Side-chain choices in a minibinder against an NYN domain-containing protein

The starting design is a 64-residue minibinder that lays two helices against an NYN domain-containing protein from the Microgenomates group. Every structure and binding outcome here comes from computation rather than experiment.

Target sequence: MKPDKDIYRKSTKAAVFIDAANVIYSQRTLKWQIDFKKLIKYFKSNYRLDNVYFYYAFLKDHEKQQGFFKKLRQWGYTIRTKEVKLIRQKDGTFLKKGNLDVELTIDAVKELKSYSTAILMSGDSDFHALISYLHNENKKVIVISSKGHVSFELLKAADKYINFNTLREFVERVV

Starting binder sequence: MNLSENAKDLLENLRLVVKDYKGTESFKPVVEIFMSILKGLYERGELTEEETLYIAEQAKKQLQ

Computed backbone of the complex, before any changes:
């Protein structure tokens, strides 16, 4: 009887929470793009997963994204979206108002019994309180992000930090 | 009180926290995480002090 390699890879139950803004900014900085079909396959090959959440804050013209969201759902992502607004600042630039941090928190706590490891693809320091709570619940937290897009608070709080570049060979979108 | 769009969004999020968690052991911890997010928004200038205190008071009433 041959041992099943997937059993050894899937011993850790995980849930994945993806902040799309962090991914987009990381892609811009690192100058390569994620293939989200490969990304969810990567997570499924390395963990036991019930849930992979994708949090996308969009501007009003969201029709261009409908096809993308449909593909994400077909690939197994649970999509959370929210319309955000641009706020004109004094210097003429725009600040984007609105995020999905509370929604992510709601999902992470609701699904608490389904995982031992939370994988957070975000660098936002606002998640420090969530990480502290998860630690109190005996969960490990892995943060995936990139330089310039992850706060020092999250780097210190995480049980493990993974730089986006280390995933490139597994998840890079090829033309 | 004239609430910004961010304040309205947070009040809706509070309603969802109450709906999903009130009466559970997770309720108080989730409200505390909500309060931390609220504080972060205030510190970045995305809420006024008045809005922040109002929303915090609404969240505290739910714990009673």
């Amino acid at each position: 009887m041959k041992p099943d390699k997937d059993i050894y890879r899937k011993s850790t139950k995980a849930a994945v929470f993806i902040d799309a803004a962090n991914v987009i900014y990381s892609q811009r900085t690192l100058k390569w793009q994620i293939d989200f079909k490969k990304l969810i396959k990567y997570f499924k090959s390395n963990y036991r997963l019930d849930n992979v959440y994708f949090y996308y804050a969009f501007l009003k013209d969201h029709e261009k994204q409908q096809g993308f969201f449909k593909k994400l759902r077909q690939w197994g992502y649970t999509i959370r979206t929210k319309e955000v607004k641009l706020i004109r600042q004094k210097d003429g630039t725009f600040l984007k108002k609105g995020n999905l941090d509370v929604e992510l928190t709601i999902d992470a706590v609701k699904e608490l019994k389904s995982y031992s490891t939370a994988i957070l693809m975000s660098g936002d320091s606002d998640f420090h309180a969530l990480i502290s709570y998860l630690h109190n619940e005996n969960k490990k937290v892995i943060v995936i992000s990139s330089k310039g897009h992850v706060s020092f608070e999250l780097l210190k709080a995480a049980d493990k930090y993974i730089n986006f570049n280390t995933l490139r060979e597994f998840v890079e979108r090829v033309v | 009180m004239n609430l910004s769009e961010n304040a309205k969004d947070l009040l809706e999020n509070l309603r969802l926290v109450v709906k999903d968690y009130k009466g559970t052991e997770s309720f108080k911890p989730v409200v505390e995480i909500f309060m931390s997010i609220l504080k972060g928004l205030y510190e970045r200038g995305e809420l006024t002090e008045e809005e922040t205190l109002y929303i915090a008071e609404q969240a505290k009433k739910q714990l009673q």

On the binder's first helix, Asp9 and Asp20 form salt bridges with target Lys82 and Lys110. On its second, Pro29, Val30, Ile33, Phe34 and Ile37 cover a largely nonpolar patch that includes target Val102, Val109, Leu130 and Tyr133, while Arg44 pairs with target Asp126.

Each variant makes one change to the template, the best design so far. Changed residues always belong to the binder, and their contact partners to the target.

Leu41, on the second helix, only grazes Asn99 in a target loop. What does Leu41Lys do?

Prediction: The change is computed to be favorable and enters the template. Lys41 hydrogen-bonds to Asn99, suggesting that a long side chain with a polar tip suits this loop better than a hydrocarbon.

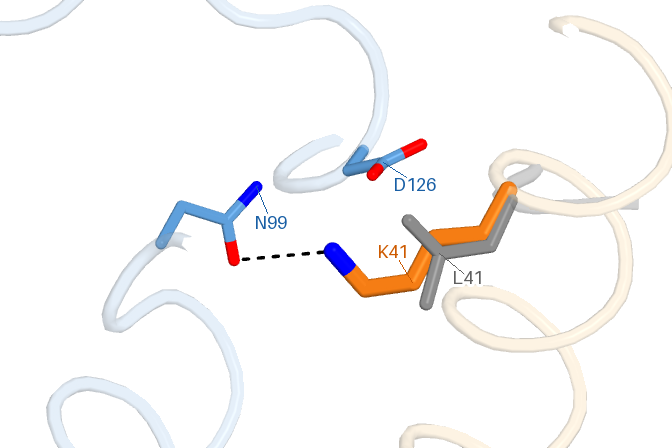
Leu41Lys near target Asn99 and Asp126, with the old side chain gray, the new one orange and target residues blue. Dashes in these pictures mark polar contacts in a single prediction; the discussion ignores those that don't recur across predictions.

Asp9, on the first helix, rests against target Lys82 and pairs with its charge, but also lies near the negative Glu103. How does Asp9Met fare?

Prediction: Predicted affinity decreases, so Asp9 stays. Methionine still touches Lys82 but cannot form the salt bridge, which seems to outweigh any repulsion from Glu103.

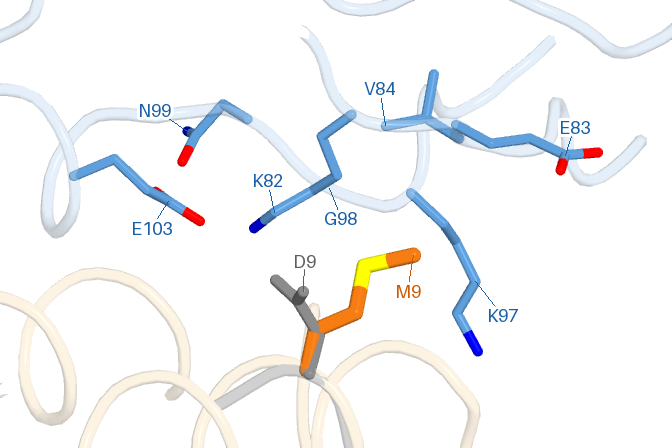
Asp9Met beside target Lys82 and Glu103.

What if Asp9Arg reverses the charge next to target Lys82 and Glu103?

Prediction: This is predicted to be severely damaging and is not kept. Arg9 lies against Lys82, probably replacing attraction with repulsion. A new salt bridge from binder Lys41 to target Asp101 does not compensate.

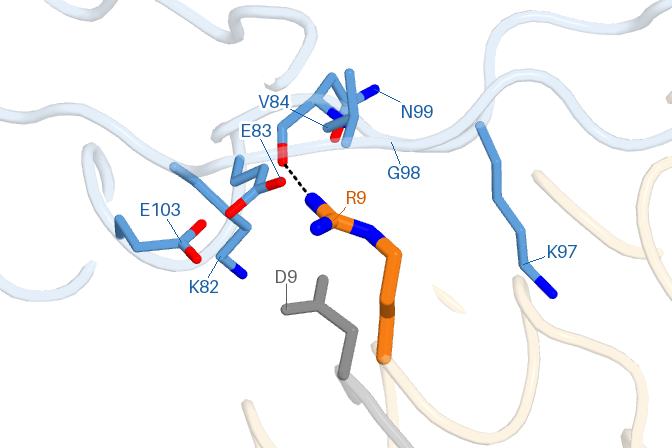
Asp9Arg beside target Lys82 and Glu103.

Lys41 donates a hydrogen bond to target Asn99. What follows from Lys41His?

Prediction: Histidine is computed to be unfavorable, and lysine remains. His41 hardly reaches Asn99, likely because its shorter, mostly neutral side chain cannot stand in for lysine's extended amine.

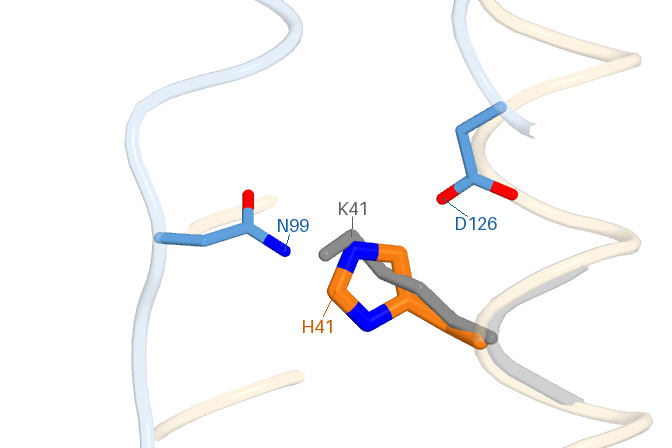
Lys41His with target Asn99 and Asp126.

Leu10, on the first helix, has no consistent contact with the target. What is the effect of Leu10Arg?

Prediction: Predicted affinity increases, and Arg10 joins the template. It forms a salt bridge with target Asp101, and the binder shifts. Binder Asn13 gains a hydrogen bond to Lys82, Pro29 meets Val109, and Val30 replaces Val17 against Ile106. The benefit could come from the bridge, the new seating or both.

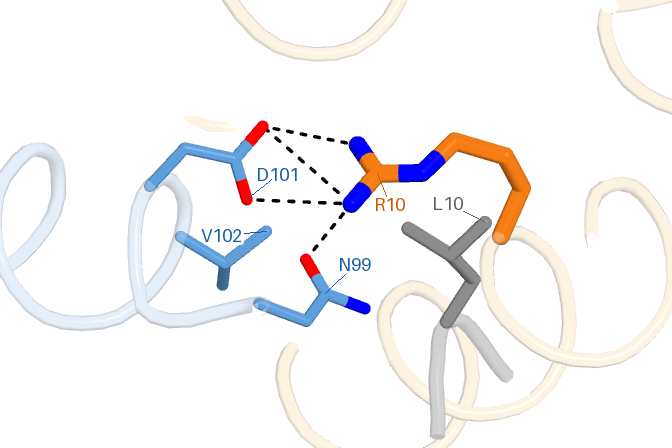
Leu10Arg near target Asn99, Asp101 and Val102.

Ile33, on the second helix, nestles among target Thr105, Ala129, Leu130 and Tyr133. How does Ile33Leu compare?

Prediction: The change is computed to be highly unfavorable, so Ile33 stays. The binder can no longer be placed reliably. Since these side chains are isomers, the site presumably depends on isoleucine's particular branching.

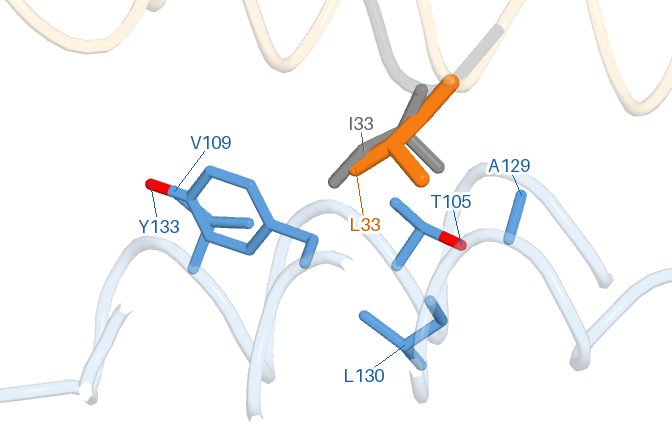
Ile33Leu among target Thr105, Ala129, Leu130 and Tyr133.

Asn13, on the first helix, touches target Val102 and hydrogen-bonds to Lys82. What happens with Asn13Thr?

Prediction: Modelled affinity decreases, leaving the template as it is. Thr13 keeps the Val102 contact but loses the hydrogen bond, while binder Glu5 picks up Lys97. Threonine's short polar side chain may be a poor match for the nonpolar Val102.

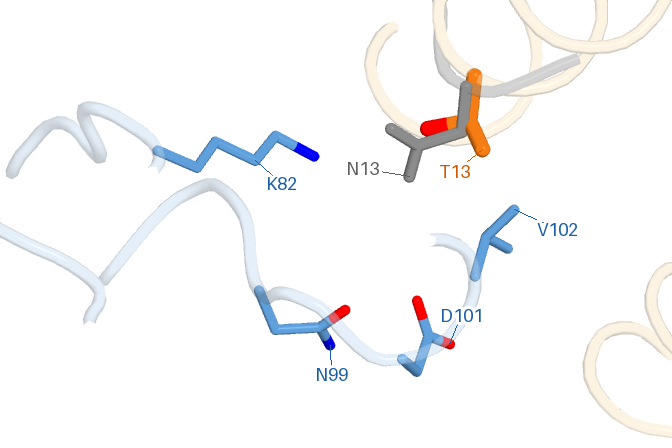
Asn13Thr with target Lys82 and Val102.

Pro29, early in the second helix, sits against target Val109 and Tyr133. What does Pro29Val bring?

Prediction: Predicted affinity decreases sharply, and proline is retained. No dependable bound arrangement emerges. Proline's ring may supply both a close fit and a backbone constraint that valine lacks.

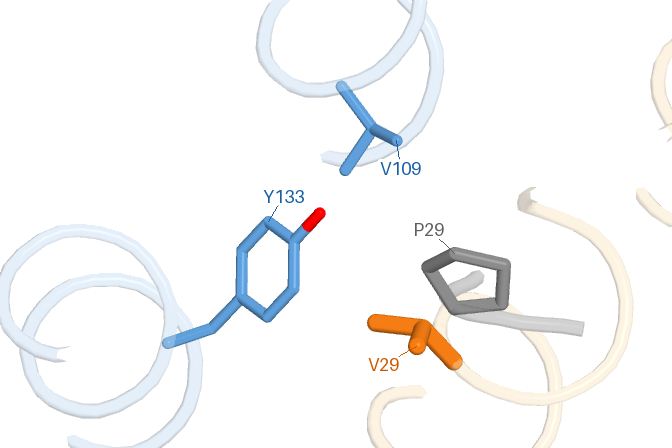
Pro29Val beside target Val109 and Tyr133.

Asn13His puts a polar ring where asparagine meets target Lys82 and Val102. What is the result?

Prediction: Histidine is predicted to be very damaging and is set aside. The binder's position becomes uncertain, so no contacts can be read, though the ring may be too bulky here.

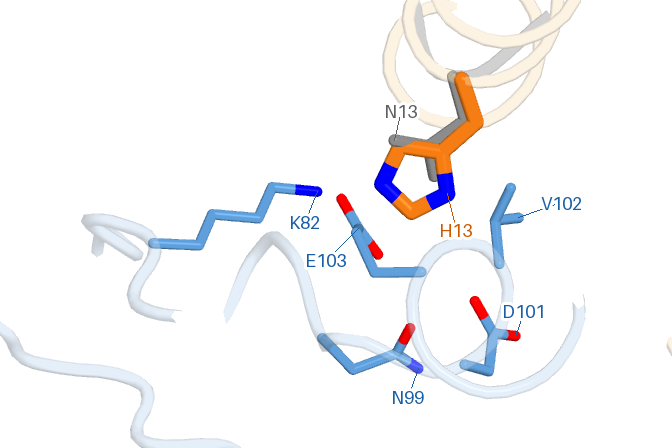
Asn13His near target Lys82, Val102 and Glu103.

Arg10 pairs with target Asp101. How does the uncharged Arg10Met perform?

Prediction: The change is predicted to be tolerated, with no clear gain, so Arg10 stays. Met10 leans on Val102, and the binder shifts back toward its earlier contacts. The salt bridge thus appears optional. Arginine and methionine may both improve on leucine because they can reach the target.

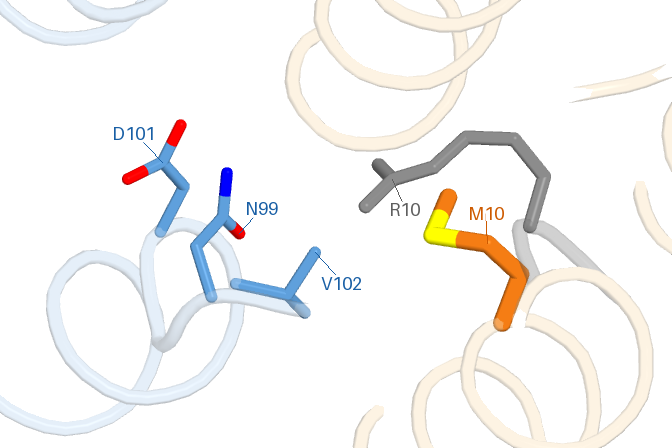
Arg10Met near target Asp101 and Val102.

Ser26, on the second helix, lightly brushes target Val109 and Lys110. What comes of Ser26Gly?

Prediction: Glycine is computed to be strongly unfavorable and is dropped. It scarcely meets Val109, and binder Pro29 loses its contact with that residue, although binder Tyr21 gains hydrogen bonds to the target backbone. These differences hardly explain so large an effect; glycine may loosen the helix.

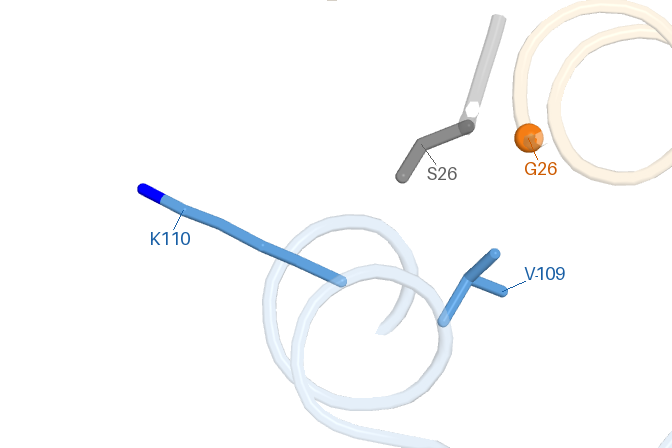
Ser26Gly beside target Val109 and Lys110.

Asn13Val places a small hydrocarbon at the position touching target Lys82 and Val102. Where does it rank?

Prediction: Predicted affinity is essentially unchanged, and the template keeps Asn13. Valine holds the Val102 contact without the hydrogen bond, so losing that bond cannot alone explain threonine's result. A wholly nonpolar contact may repay the loss.

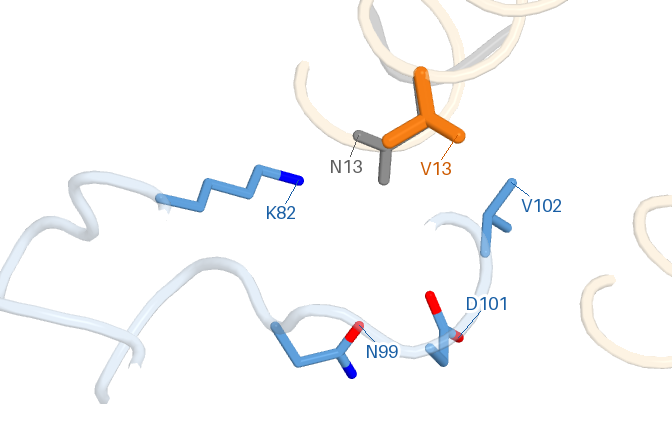
Asn13Val with target Lys82 and Val102.

What about Ser26Gln, which lengthens the side chain that skims target Val109 and Lys110?

Prediction: Glutamine is predicted to be advantageous and is carried forward. Gln26 settles against Val109, which binder Pro29 leaves. Among other adjustments, binder Asp9 packs against Lys82 again and Asn13 loses its bond to that lysine. Greater reach and a stronger helix preference are both plausible reasons.

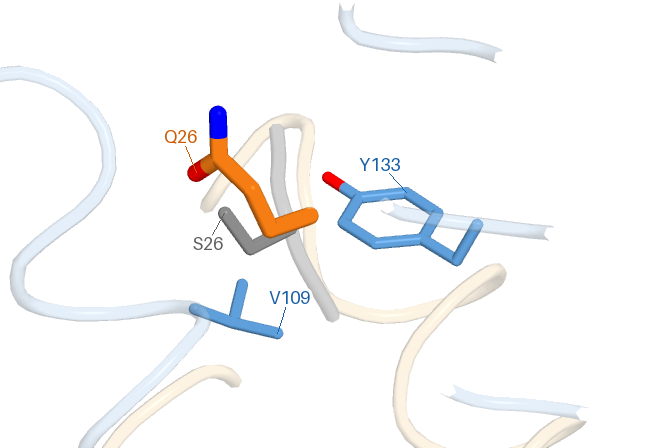
Ser26Gln near target Val109 and Tyr133, with the old binder overlaid on the new pose.

Pro29 now rests on target Tyr133. How does Pro29Ile turn out?

Prediction: Computed affinity decreases steeply, so Pro29 remains. As with valine, the complex has no trustworthy geometry, suggesting that hydrophobic bulk cannot substitute for proline's shape.

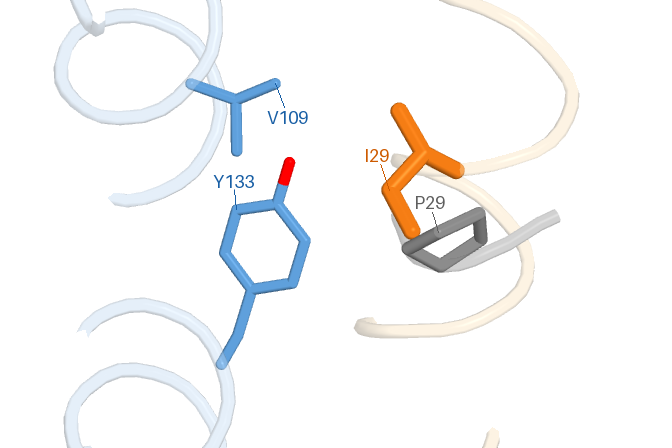
Pro29Ile beside target Val109 and Tyr133.

Glu5, on the first helix, makes only glancing contact with Lys85 in a target loop. What does Glu5Tyr do?

Prediction: Tyrosine is computed to be neutral and is not adopted. It lies against Lys85 and Lys97 and hydrogen-bonds to the backbone of Glu83. These contacts may merely offset the loss of a negative charge near lysines.

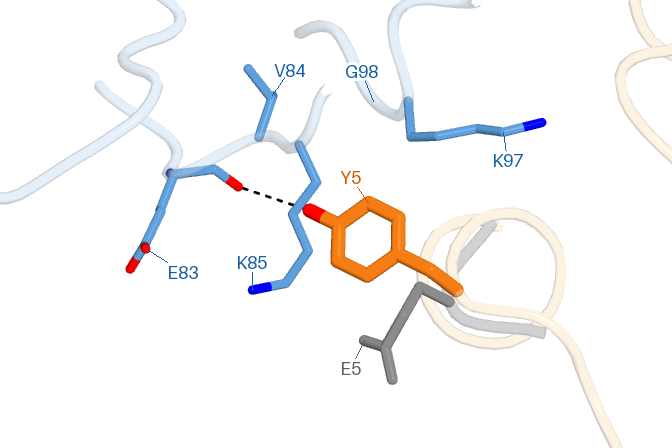
Glu5Tyr with target Glu83, Lys85 and Lys97.

In this template, Asn13 touches target Val102 and hydrogen-bonds to Glu103. What follows from Asn13Phe?

Prediction: The change is predicted to be highly damaging, and Asn13 stays. Phe13 contacts Asp101 and Val102, but the binder moves, separating its Asn6 from Lys97 and breaking the salt bridge from its Asp9 to Lys82. Together with histidine, this suggests too little room for a ring.

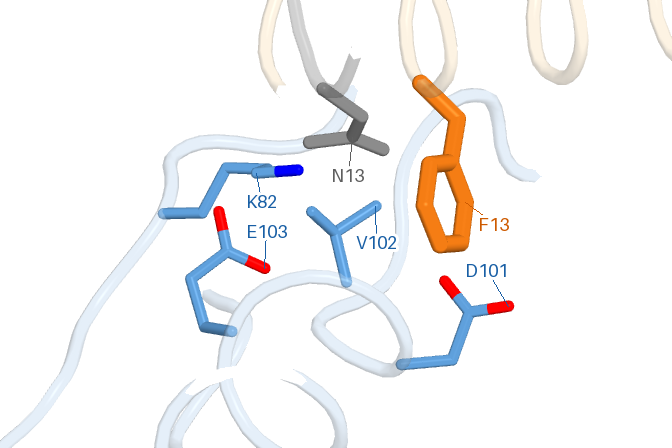
Asn13Phe among target Lys82, Asp101, Val102 and Glu103.

Asp9 still pairs with target Lys82, close to Glu103. How does Asp9Lys fare?

Prediction: Expected affinity decreases greatly, so aspartate is kept. Lys9 hydrogen-bonds to the backbone of Glu83, but the Lys82 bridge is gone, as is the one from binder Arg10 to Asp101. Every replacement tried here points to a preference for negative charge.

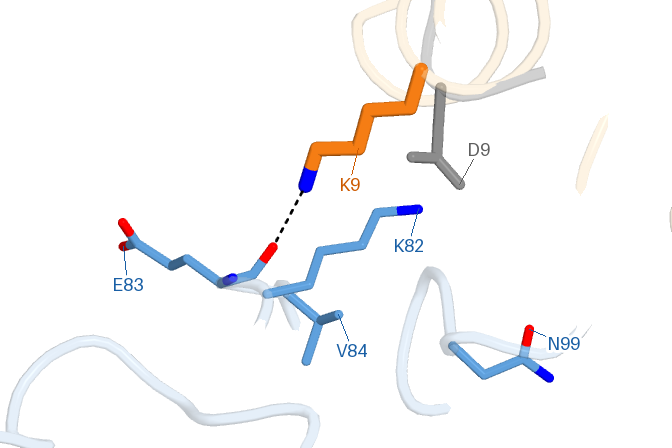
Asp9Lys near target Lys82 and Glu83.

Tyr21, on the first helix, lies against target Ile106, Val109 and Lys110 and hydrogen-bonds to the backbone of Ile106 and Lys110. What happens with Tyr21Met?

Prediction: Methionine is predicted to be tolerated but no better, leaving the template unchanged. Met21 still touches Ile106 and Lys110 but gives up Val109 and the hydrogen bonds, while binder Leu16 gains contact with Glu103 and Ile106. Those bonds appear replaceable.

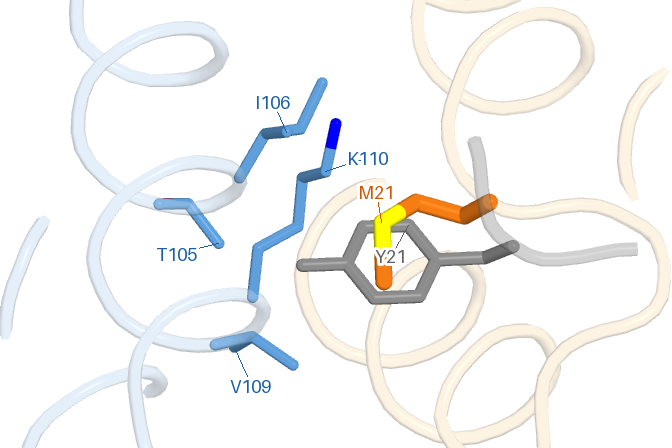
Tyr21Met beside target Ile106, Val109 and Lys110.

Tyr21Phe removes the hydroxyl that bonds to the target backbone from the ring touching Ile106, Val109 and Lys110. What is its effect?

Prediction: Predicted affinity increases, and Phe21 enters the template. The ring keeps its packing, including the Val109 contact that methionine lacks. Burying the hydroxyl may cost more than its hydrogen bonds return.

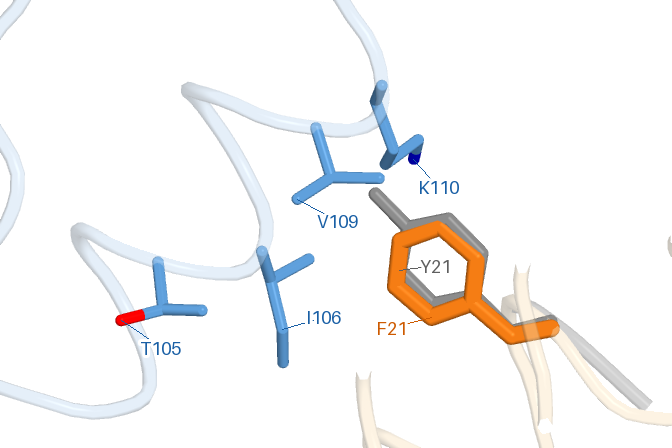
Tyr21Phe beside target Ile106, Val109 and Lys110.

The best design overall combines Leu10Arg, Tyr21Phe, Ser26Gln and Leu41Lys, and its predicted affinity is far above that of the start. In its confidently modelled interface, binder Lys41 forms salt bridges with target Asp101 and Asp126.

Final binder sequence: MNLSENAKDRLENLRLVVKDFKGTEQFKPVVEIFMSILKGKYERGELTEEETLYIAEQAKKQLQ

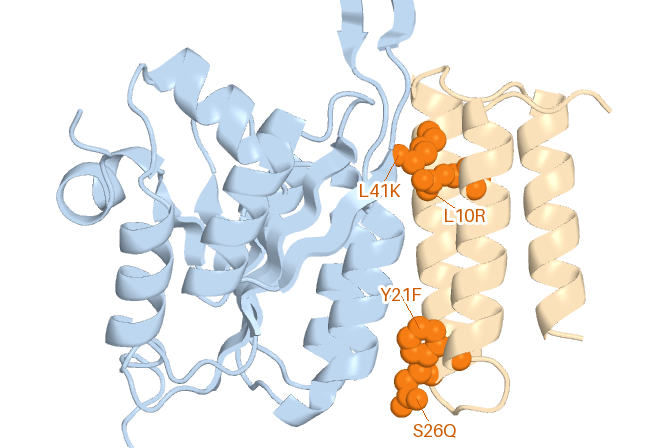
The final complex, with the target pale blue, the binder pale orange and side chains that differ from the start as orange spheres.

Against this target, the predictions favor a closely fitted nonpolar center. Binder Pro29 and Ile33 meet the patch around target Tyr133, supported by Val17, Val30, Phe34 and Ile37, which are not varied here. Near target Val109, the preferred residues are phenylalanine at binder position 21 and glutamine at 26.

Around that center, they favor matched charges: aspartate at binder position 9 for target Lys82, and lysine at 41 for target Asp101 and Asp126, alongside the untested bridges from binder Asp20 and Arg44. Position 10 suits a long side chain such as arginine or methionine, and position 13 a compact asparagine or valine, though not threonine. The predictions weigh most heavily against positive charge at 9, rings at 13, glycine at 26, and even similar hydrophobic replacements for Pro29 or Ile33.